Engineer: The target is a DUF488 domain-containing protein from Alcaligenaceae.

Target sequence: MTDVRIKRVYEEPTHTDGFRVLVDRLWPRGVRKEDLPHDLWCKALAPSPDLRRWFGHKADHWDKFRDAYQHELNATDKQQAMQDLAKQAANAGYRRITLLYAARDPKLNHAVILATVLRHHVLAD

Starting nanobody sequence: QLQLVESGGGLVQAGGSMRLSCAASRNIRDYNVGWHRQAPGKQRELVAKIYRKTPIYADSVKGRFTISRDNTKNTVYLQMNSLKVEDTAVYYCAAIRYTSFDVYWGQGTQVTVSS

Backbone model:
């Protein structure tokens, strides 16, 4: 049974984070690649560039962004990527996946949505 | 394909020290390498992991164990000091590449800490 959490890339990593996956399409600003502990950079599960730009972290766009991003995640390749991610974490011996994101808002960001969807994949197994 | 071979395990008295090695068959610069252990009747647990330069340790081993890597020798080490009977387990190294879903495991090395 694999737990799914989110954590901002700038927070201190801990051993309880388990399998650490960066889910931003763009590399976080101000962070050198050798300075971000992560097991996987999974751009495939980030929102499309057009959707990300349209959202622009505007709170009044949130409901439509959530719905559109959930729709993107229904695509066959996204479903497969979530299954592959869950399998990799389990094969690596972890019971937790921590999704890493750079956005400032801890509630209105794509990692919140992705974590909810990914939990269905890890529980269904 | 990446092959991992652990060495350095054995019998040691409580309070003693031991150094484990995880030798990789090729360059590991782009890999995260971790040591996991499994004691009898318990689940496998992470002991220590080293990203490119950042180590992370389980609380139970902080201050006693040190993970390090030597990319020129394609080897990751686990220095274990102040060993306790509770550290008795099979120790496995695992490697994960940043851009791949592949996971590589060694075959394990037994560490036995006697009182």
């Amino acid at each position: 049974m694999t737990d799914v959490r989110i954590k901002r890339v700038y927070e201190e990593p801990t051993h309880t984070d388990g399998f650490r996956v960066l889910v931003d399409r763009l590399w976080p600003r101000g962070v050198r690649k050798e300075d971000l502990p992560h097991d996987l950079w999974c751009k495939a599960l980030a929102p499309s560039p057009d959707l990300r730009r349209w959202f622009g972290h505007k709170a009044d766009h949130w409901d439509k962004f959530r719905d559109a991003y959930q729709h993107e995640l229904n695509a066959t390749d996204k479903q497969q990527a979530m299954q592959d991610l869950a399998k990799q974490a389990a094969n690596a011996g972890y019971r937790r996946i921590t999704l890493l994101y750079a956005a400032r808002d801890p509630k209105l960001n794509h990692a919140v949505i992705l974590a909810t969807v990914l939990r269905h994949h890890v529980l269904a197994d | 394909q990446l092959q991992l071979v652990e060495s350095g395990g054995g019998l040691v008295q409580a309070g003693g020290s031991m150094r484990l090695s995880c030798a990789a068959s090729r360059n590991i610069r782009d890999y995260n390498v971790g040591w996991h252990r499994q004691a009898p009747g318990k689940q496998r647990e992470l002991v220590a992991k080293i990203y490119r330069k950042t180590p992370i340790y389980a609380d139970s081993v902080k201050g006693r164990f040190t993970i390090s890597r030597d990319n020129t020798k394609n080897t990751v080490y686990l220095q274990m000091n102040s060993l306790k009977v509770e550290d008795t387990a099979v120790y496995y190294c695992a490697a994960i590449r940043y851009t791949s879903f592949d996971v590589y495991w060694g075959q394990g090395t037994q560490v036995t800490v006697s009182s």

Analyst: All the structures and binding outcomes here are computed predictions, not measurements.

Engineer: With each chain numbered sequentially, the first trial is Y51R in the binder's CDR2. Y51 lies against target P37, H38 and D39 and hydrogen-bonds to D39. What does arginine do?

Analyst: Predicted affinity decreases sharply, so the starting design remains the reference. R51 touches only target H38, and binder N32 trades its bond to the D39 side chain for one to the backbone. Despite the acid nearby, a flexible, charged chain seems a poor substitute for the flat ring.

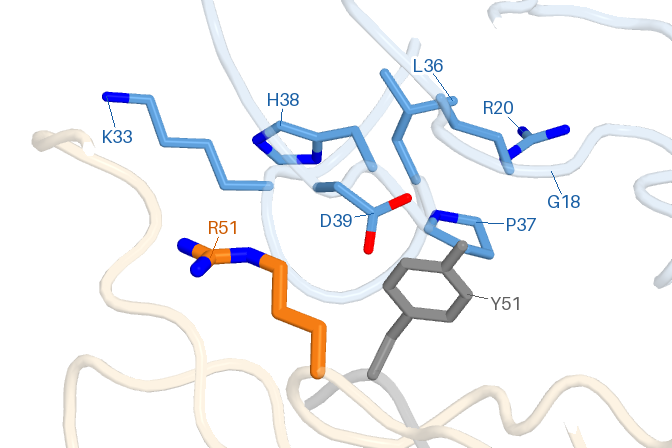
Y51R near target P37, H38 and D39, with the old side chain gray, the new one orange and target residues blue. Only one of the repeated predictions is pictured each time, with dashes for its possible hydrogen bonds; the text goes by what most predictions agree on, which may be fewer bonds.

Engineer: What about Y98P with S100L in CDR3? Y98 rests on target H38, and the S100 backbone hydrogen-bonds to target Q88.

Analyst: The pair is predicted to stabilize the complex and becomes the reference. P98 forms a backbone-to-backbone hydrogen bond with target W41, while L100 finds no consistent partner. Proline may hold the loop in a useful shape, but this trial cannot divide the credit between the mutations.

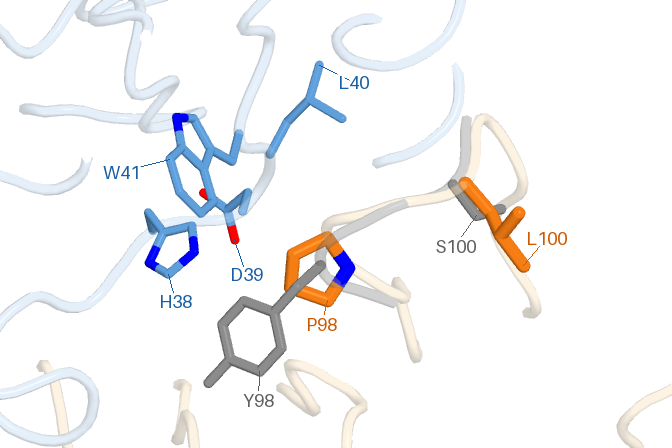
Y98P and S100L with target H38, D39, L40 and W41.

Engineer: In that reference, F101 of CDR3 contacts target L40 and Q88. How does F101Q fare?

Analyst: Predicted binding is essentially unchanged, and F101 stays. Q101 loses target L40 but still touches Q88, and its backbone now hydrogen-bonds there. The bond may offset the lost hydrophobic contact, or the ring may simply contribute little.

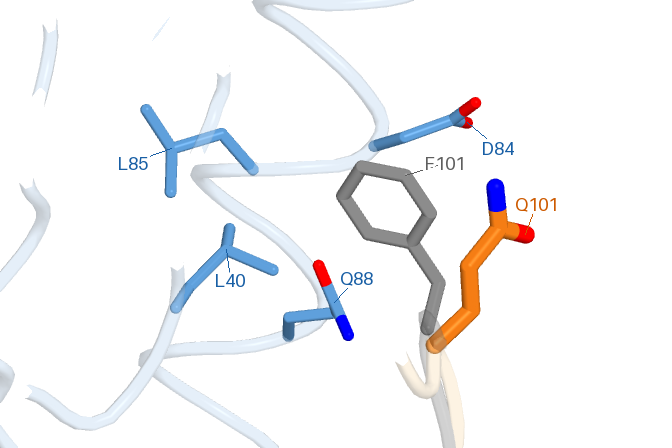
F101Q with target L40, D84, L85 and Q88.

Engineer: And F101L, replacing the same ring beside target L40 and Q88?

Analyst: It is about as likely to bind, by the model, so the reference stands. L101 keeps both neighbors and adds a backbone hydrogen bond to target Q88. The position apparently does not require an aromatic side chain.

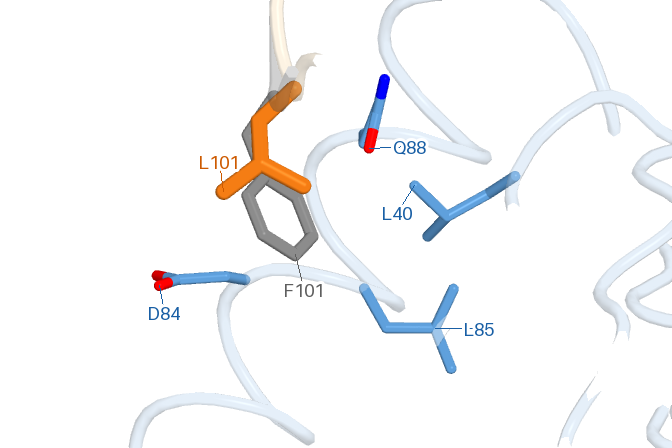
F101L beside target L40, D84, L85 and Q88.

Engineer: In CDR1, N32 now only grazes target H38 and D39. What happens with N32T?

Analyst: Predicted affinity increases, and the mutation joins the reference. T32 hydrogen-bonds to the backbone of target H38, and binder V103 picks up contact with target Q88. Threonine is branched near its backbone and less mobile than asparagine, which may keep its hydroxyl in place for the bond.

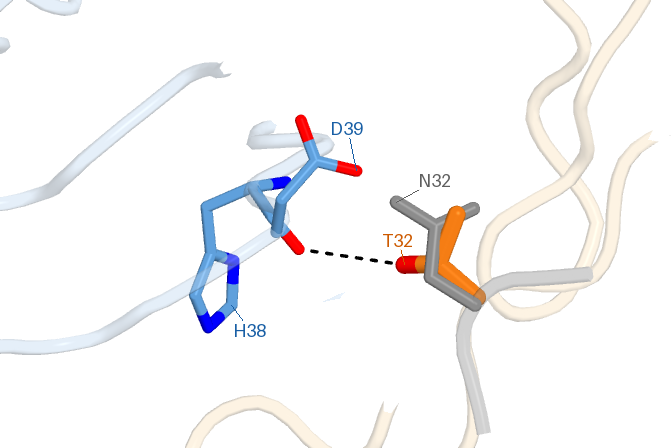
N32T with target H38 and D39.

Engineer: Suppose I56L in CDR2 is combined with F101Q. I56 spans target P13, T14, H15 and P37, while F101 meets target L40, D84 and Q88.

Analyst: Predicted binding is reduced, and neither mutation is kept. L56 retains only target P13 and T14, and Q101 only Q88. Since F101Q alone is neutral on an earlier reference, I56L is the likelier cause. Moving the side chain's branch point may spoil its fit against target H15 and P37.

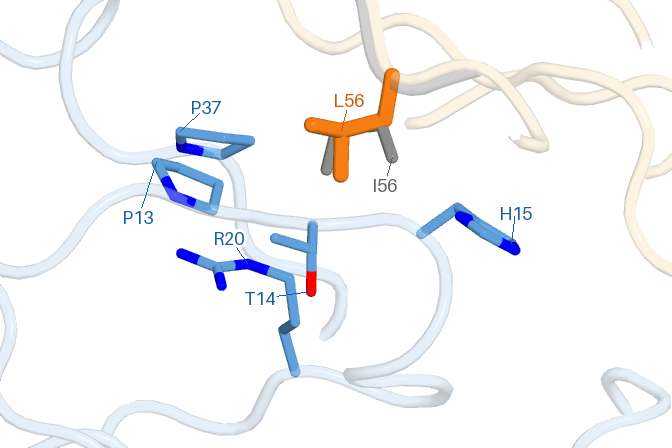
I56L with target P13, T14, H15 and P37.

Engineer: What does I56V do alone, where isoleucine touches target P13, T14, H15 and P37?

Analyst: It is predicted to destabilize the complex, so I56 stays. V56 holds target T14, H15 and P37 but no longer reaches P13. Valine branches like isoleucine but is a carbon shorter, which suggests that reach matters as well as shape between these target loops.

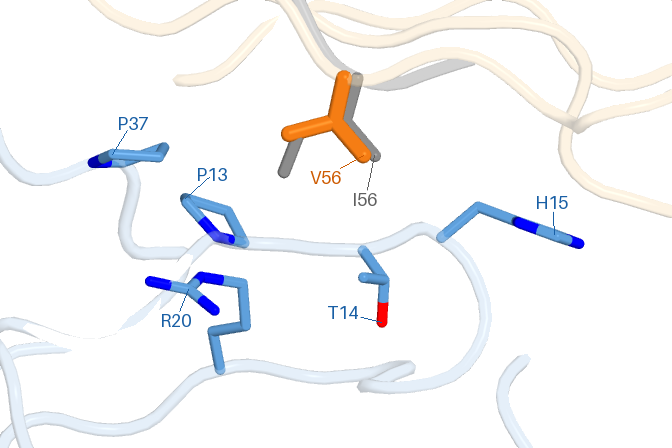
I56V with target P13, T14, H15 and P37.

Engineer: D102 in CDR3 makes only glancing contact with target Q88. How about D102P?

Analyst: Predicted affinity holds about level, and the reference keeps D102. P102 has no lasting contact with the target. Nearby, binder L100 gains target L40 and loses its backbone bond to Q88, while binder F101 swaps packing against Q88 for a backbone bond. These shifts may roughly cancel.

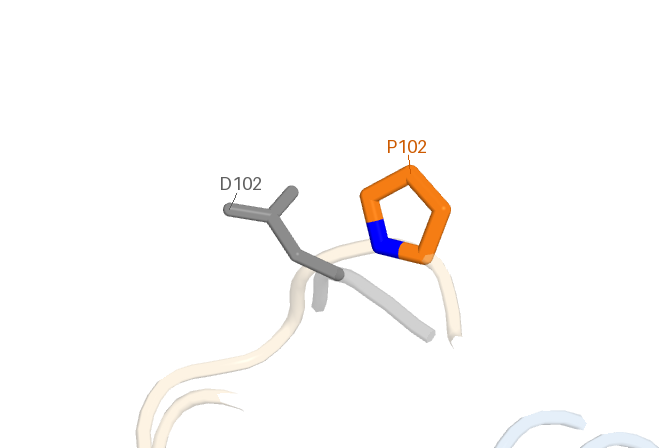
D102P, with no target residue close enough to be drawn.

Engineer: R52 in CDR2 lies along target K33 and E34. What comes of R52Y?

Analyst: Predicted binding is about the same, so R52 remains. Y52 touches only target E34. Binder Y51 gains target E34 and L36, while binder I56 loses target P37. The positive charge at position 52 seems dispensable, even with a glutamate next to it.

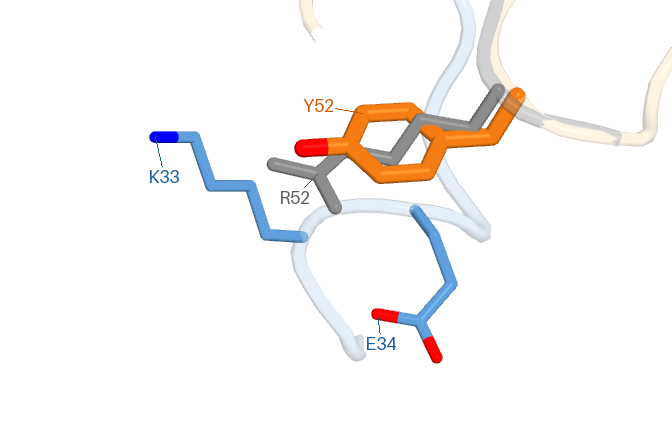
R52Y with target K33 and E34.

Engineer: Take I56V together with P98L. I56 covers target P13, T14, H15 and P37. P98 sits against target H38, D39 and L40, with its backbone bonded to that of W41.

Analyst: The variant is far less likely to bind, by the model, and is set aside. V56 again misses target P13, and L98 loses L40 while keeping the W41 bond. The drop exceeds that of I56V alone, which implicates P98L. Because the backbone bond survives, proline probably offers something more, such as loop rigidity or a compact fit.

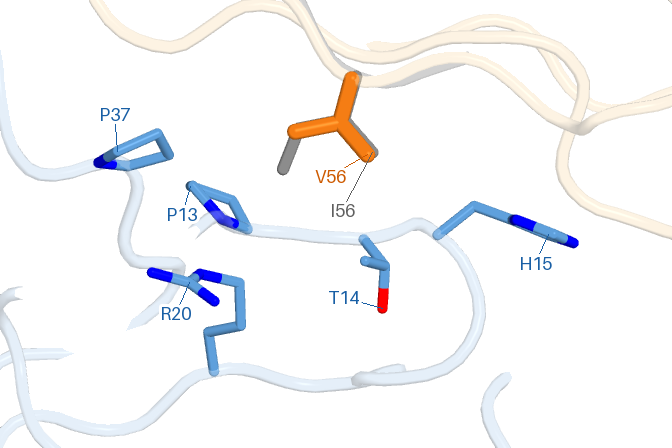
I56V among target P13, T14, H15, R20 and P37.

Engineer: What about Y51S with Y57R, both in CDR2? Y51 currently rests on target P37 and H38, and Y57 just brushes target H15.

Analyst: Predicted affinity decreases, leaving the reference as it is. S51 touches only target P37, R57 is still marginal at H15, and binder K49 stops packing against target Y94. Losing the ring at position 51 is the plausible cause, although the mutations are not separated here.

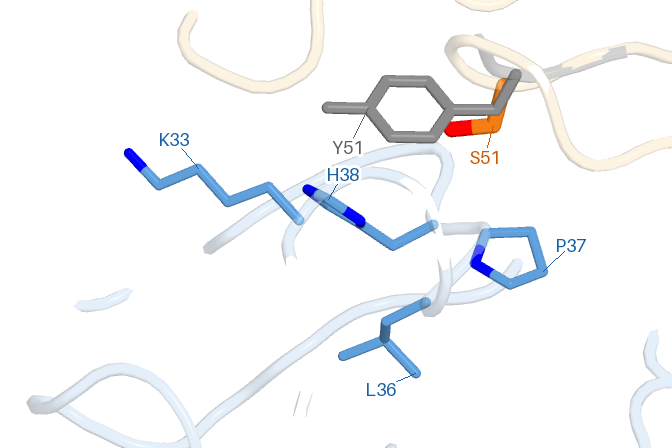
Y51S with target K33, L36, P37 and H38.

Engineer: Binder F101 lies against target L40, D84 and Q88. What does F101M give?

Analyst: There is no appreciable change in predicted binding, and F101 is retained. M101 keeps those neighbors and adds a backbone hydrogen bond to Q88, while the binder's framework Q43 loses its bond to target R95. As with glutamine and leucine, this surface seems undemanding about the side chain.

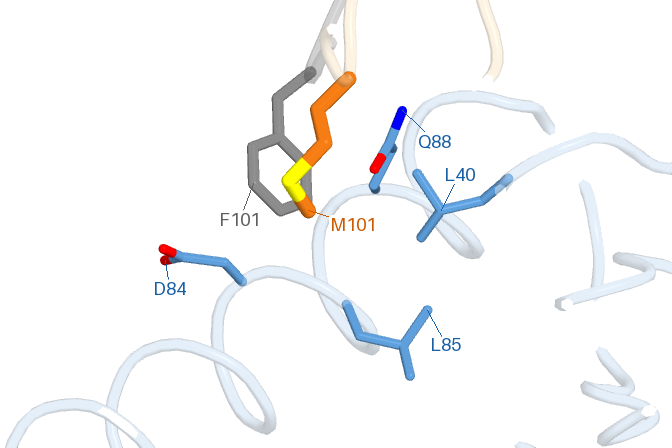
F101M with target L40, D84, L85 and Q88.

Engineer: I96 in CDR3 contacts target F19 and D39. How does I96T compare?

Analyst: Predicted binding is improved, making this the new reference. T96 gives up target F19 and hydrogen-bonds to D39, and binder F101 gains a backbone bond to target Q88. A small side chain bearing a hydroxyl probably suits the D39 carboxylate better than a hydrocarbon does.

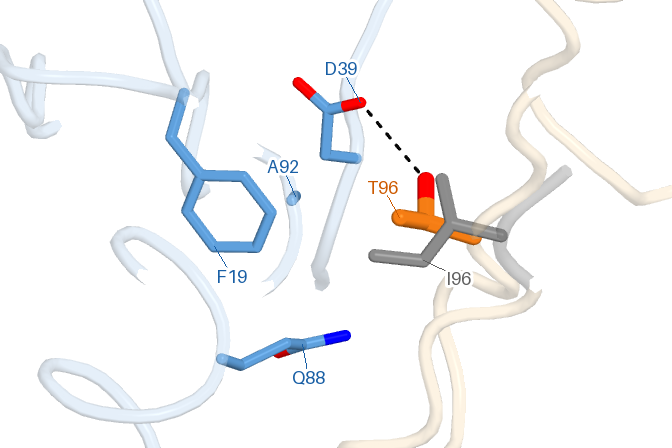
I96T with target F19, D39, Q88 and A92.

Engineer: What if Y51E replaces the binder ring that sits on target P37 and H38?

Analyst: That is predicted to destabilize the complex greatly, so Y51 stays. E51 keeps only P37, and the bonds from binder T96 to target D39 and from binder F101 to target Q88 disappear. Besides removing the ring, the mutation puts a negative charge near D39, where repulsion is likely. With arginine also faring badly, neither charge appears suitable.

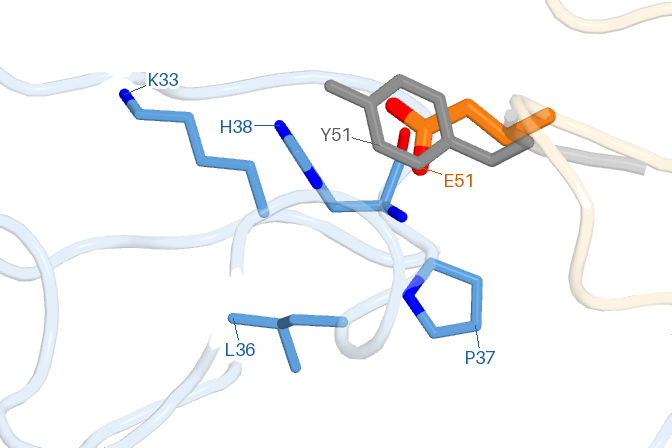
Y51E with target K33, L36, P37 and H38.

Engineer: Consider Y51L with T96N. Y51 contacts target P37 and H38, and T96 hydrogen-bonds to the side chain of target D39.

Analyst: By the model, this variant is less likely to bind, and it is not carried forward. L51 touches target P37, H38 and D39, while N96 bonds to the D39 backbone instead. Binder T32 also loses its bond to target H38. Either the missing ring or the redirected hydrogen bond could be responsible.

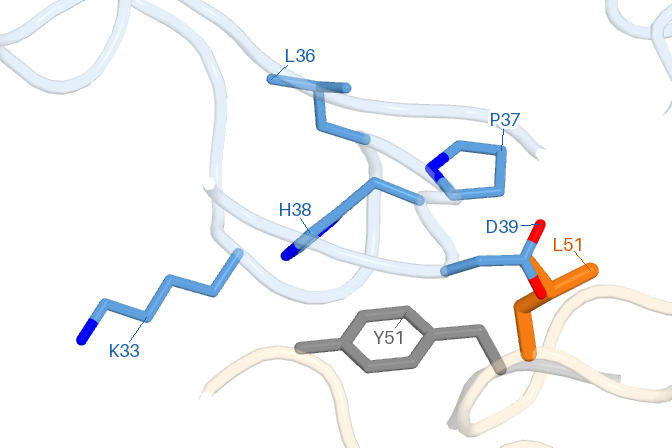
Y51L with target L36, P37, H38 and D39.

Engineer: And T96Y alone, exchanging the threonine that bonds to target D39?

Analyst: Predicted affinity decreases, and the reference keeps T96. Y96 lies against target F19, D39 and A92 and hydrogen-bonds to D39 and Y94, so its own contacts do not explain the decline. Its bulk may disturb the neighbors, since binder T32 loses its bond to target H38, and binder L46 and R52 lose target Y94 and K33, respectively.

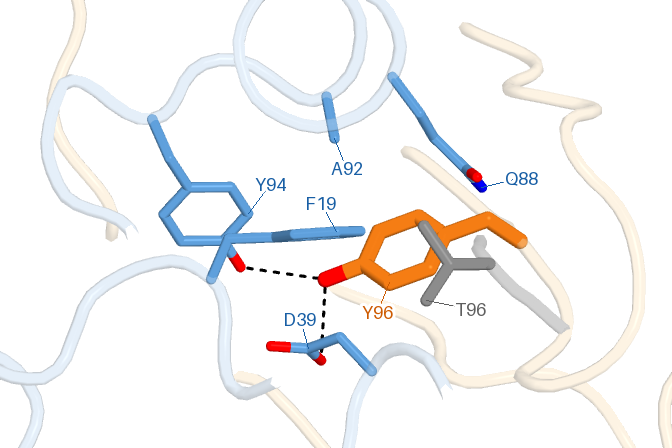
T96Y with target F19, D39, A92 and Y94.

Engineer: How about K49H with F101Q? K49 in CDR2 forms a salt bridge with target D39, hydrogen-bonds to the G18 backbone and to Y94, and leans on Y94. F101 now contacts target L40, C42, A81, D84, L85 and Q88, with a backbone bond to Q88.

Analyst: Predicted binding is severely reduced, and the reference stands. The model cannot place this binder reliably, so its new contacts are unknown. F101Q alone is neutral in an earlier background, pointing to K49H. Histidine is shorter and mostly uncharged, and probably cannot sustain lysine's polar network.

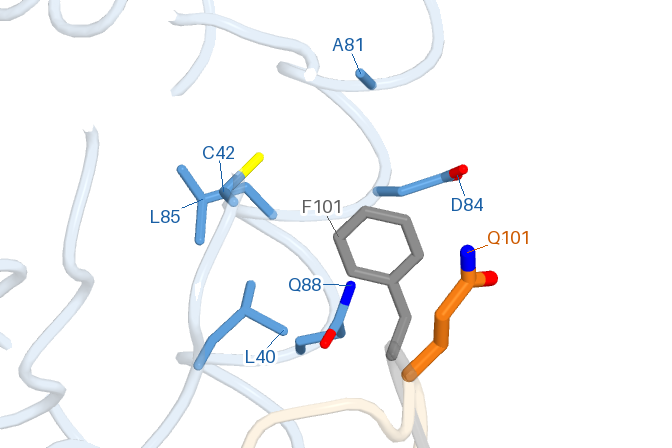
F101Q with target L40, C42, A81, D84, L85 and Q88.

Engineer: What do T54N and Y57L do together in CDR2? T54 hydrogen-bonds to the backbone of target E34 and touches P37, while Y57 hardly reaches target H15.

Analyst: Predicted affinity is effectively unchanged, and neither is adopted. N54 preserves both interactions and adds contact with target D35, while L57 stays at the fringe of H15. Asparagine seems able to do threonine's job here, and position 57 has little contact to lose.

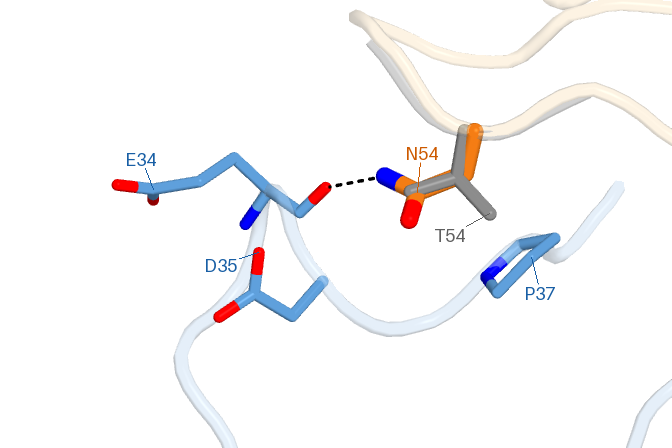
T54N with target E34, D35 and P37.

Engineer: What about K49Y, at the binder lysine that links target G18, D39 and Y94?

Analyst: The model makes this variant much less likely to bind, so K49 stays. No dependable binding arrangement emerges from which to read contacts. Tyrosine, like histidine, replaces a flexible, positively charged chain with a ring, suggesting that lysine's charge and slender shape help anchor the interface.

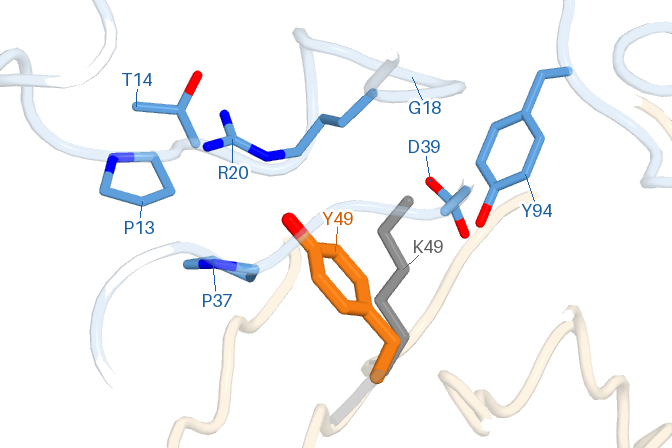
K49Y laid onto the earlier design's pose, with target G18, R20, D39 and Y94.

Engineer: Which design comes out best overall?

Analyst: The one carrying N32T, I96T, Y98P and S100L. Its predicted binding is greatly improved over the start, and its interface is modelled with confidence.

Its sequence is: QLQLVESGGGLVQAGGSMRLSCAASRNIRDYTVGWHRQAPGKQRELVAKIYRKTPIYADSVKGRFTISRDNTKNTVYLQMNSLKVEDTAVYYCAATRPTLFDVYWGQGTQVTVSS

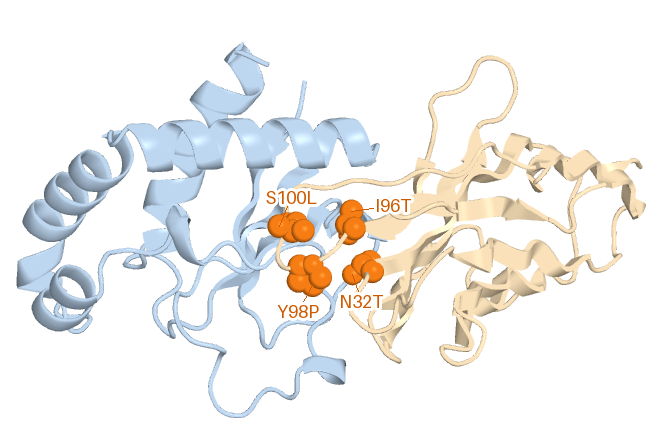
The whole final complex, with the target pale blue, the binder pale orange and side chains that differ from the start as orange spheres.

Engineer: So what does this target want from a binder?

Analyst: The predictions favor well-fitted polar partners around target H38 and D39. On the binder, that means lysine at 49 for the salt bridge, a small hydroxyl side chain at 96 to bond with D39, and threonine at 32 to meet the H38 backbone. Around them, the model prefers tyrosine at 51 over target P37 and H38, isoleucine at 56 reaching from target P13 to P37, and proline at 98 beside target W41.

Binder positions 100 to 103 and framework W105 meet the target helix around Q88 to A92, often through backbone hydrogen bonds, which may explain why 101 and 102 accept the substitutions tried. Binder positions 52, 54 and 57 also appear to have some latitude.

The predictions disfavor rings at 49, charges at 51, a shorter or differently branched side chain at 56, a bulky aromatic at 96 and leucine at 98. As T96Y shows, extra contacts at one position need not raise predicted affinity when neighboring interactions are lost.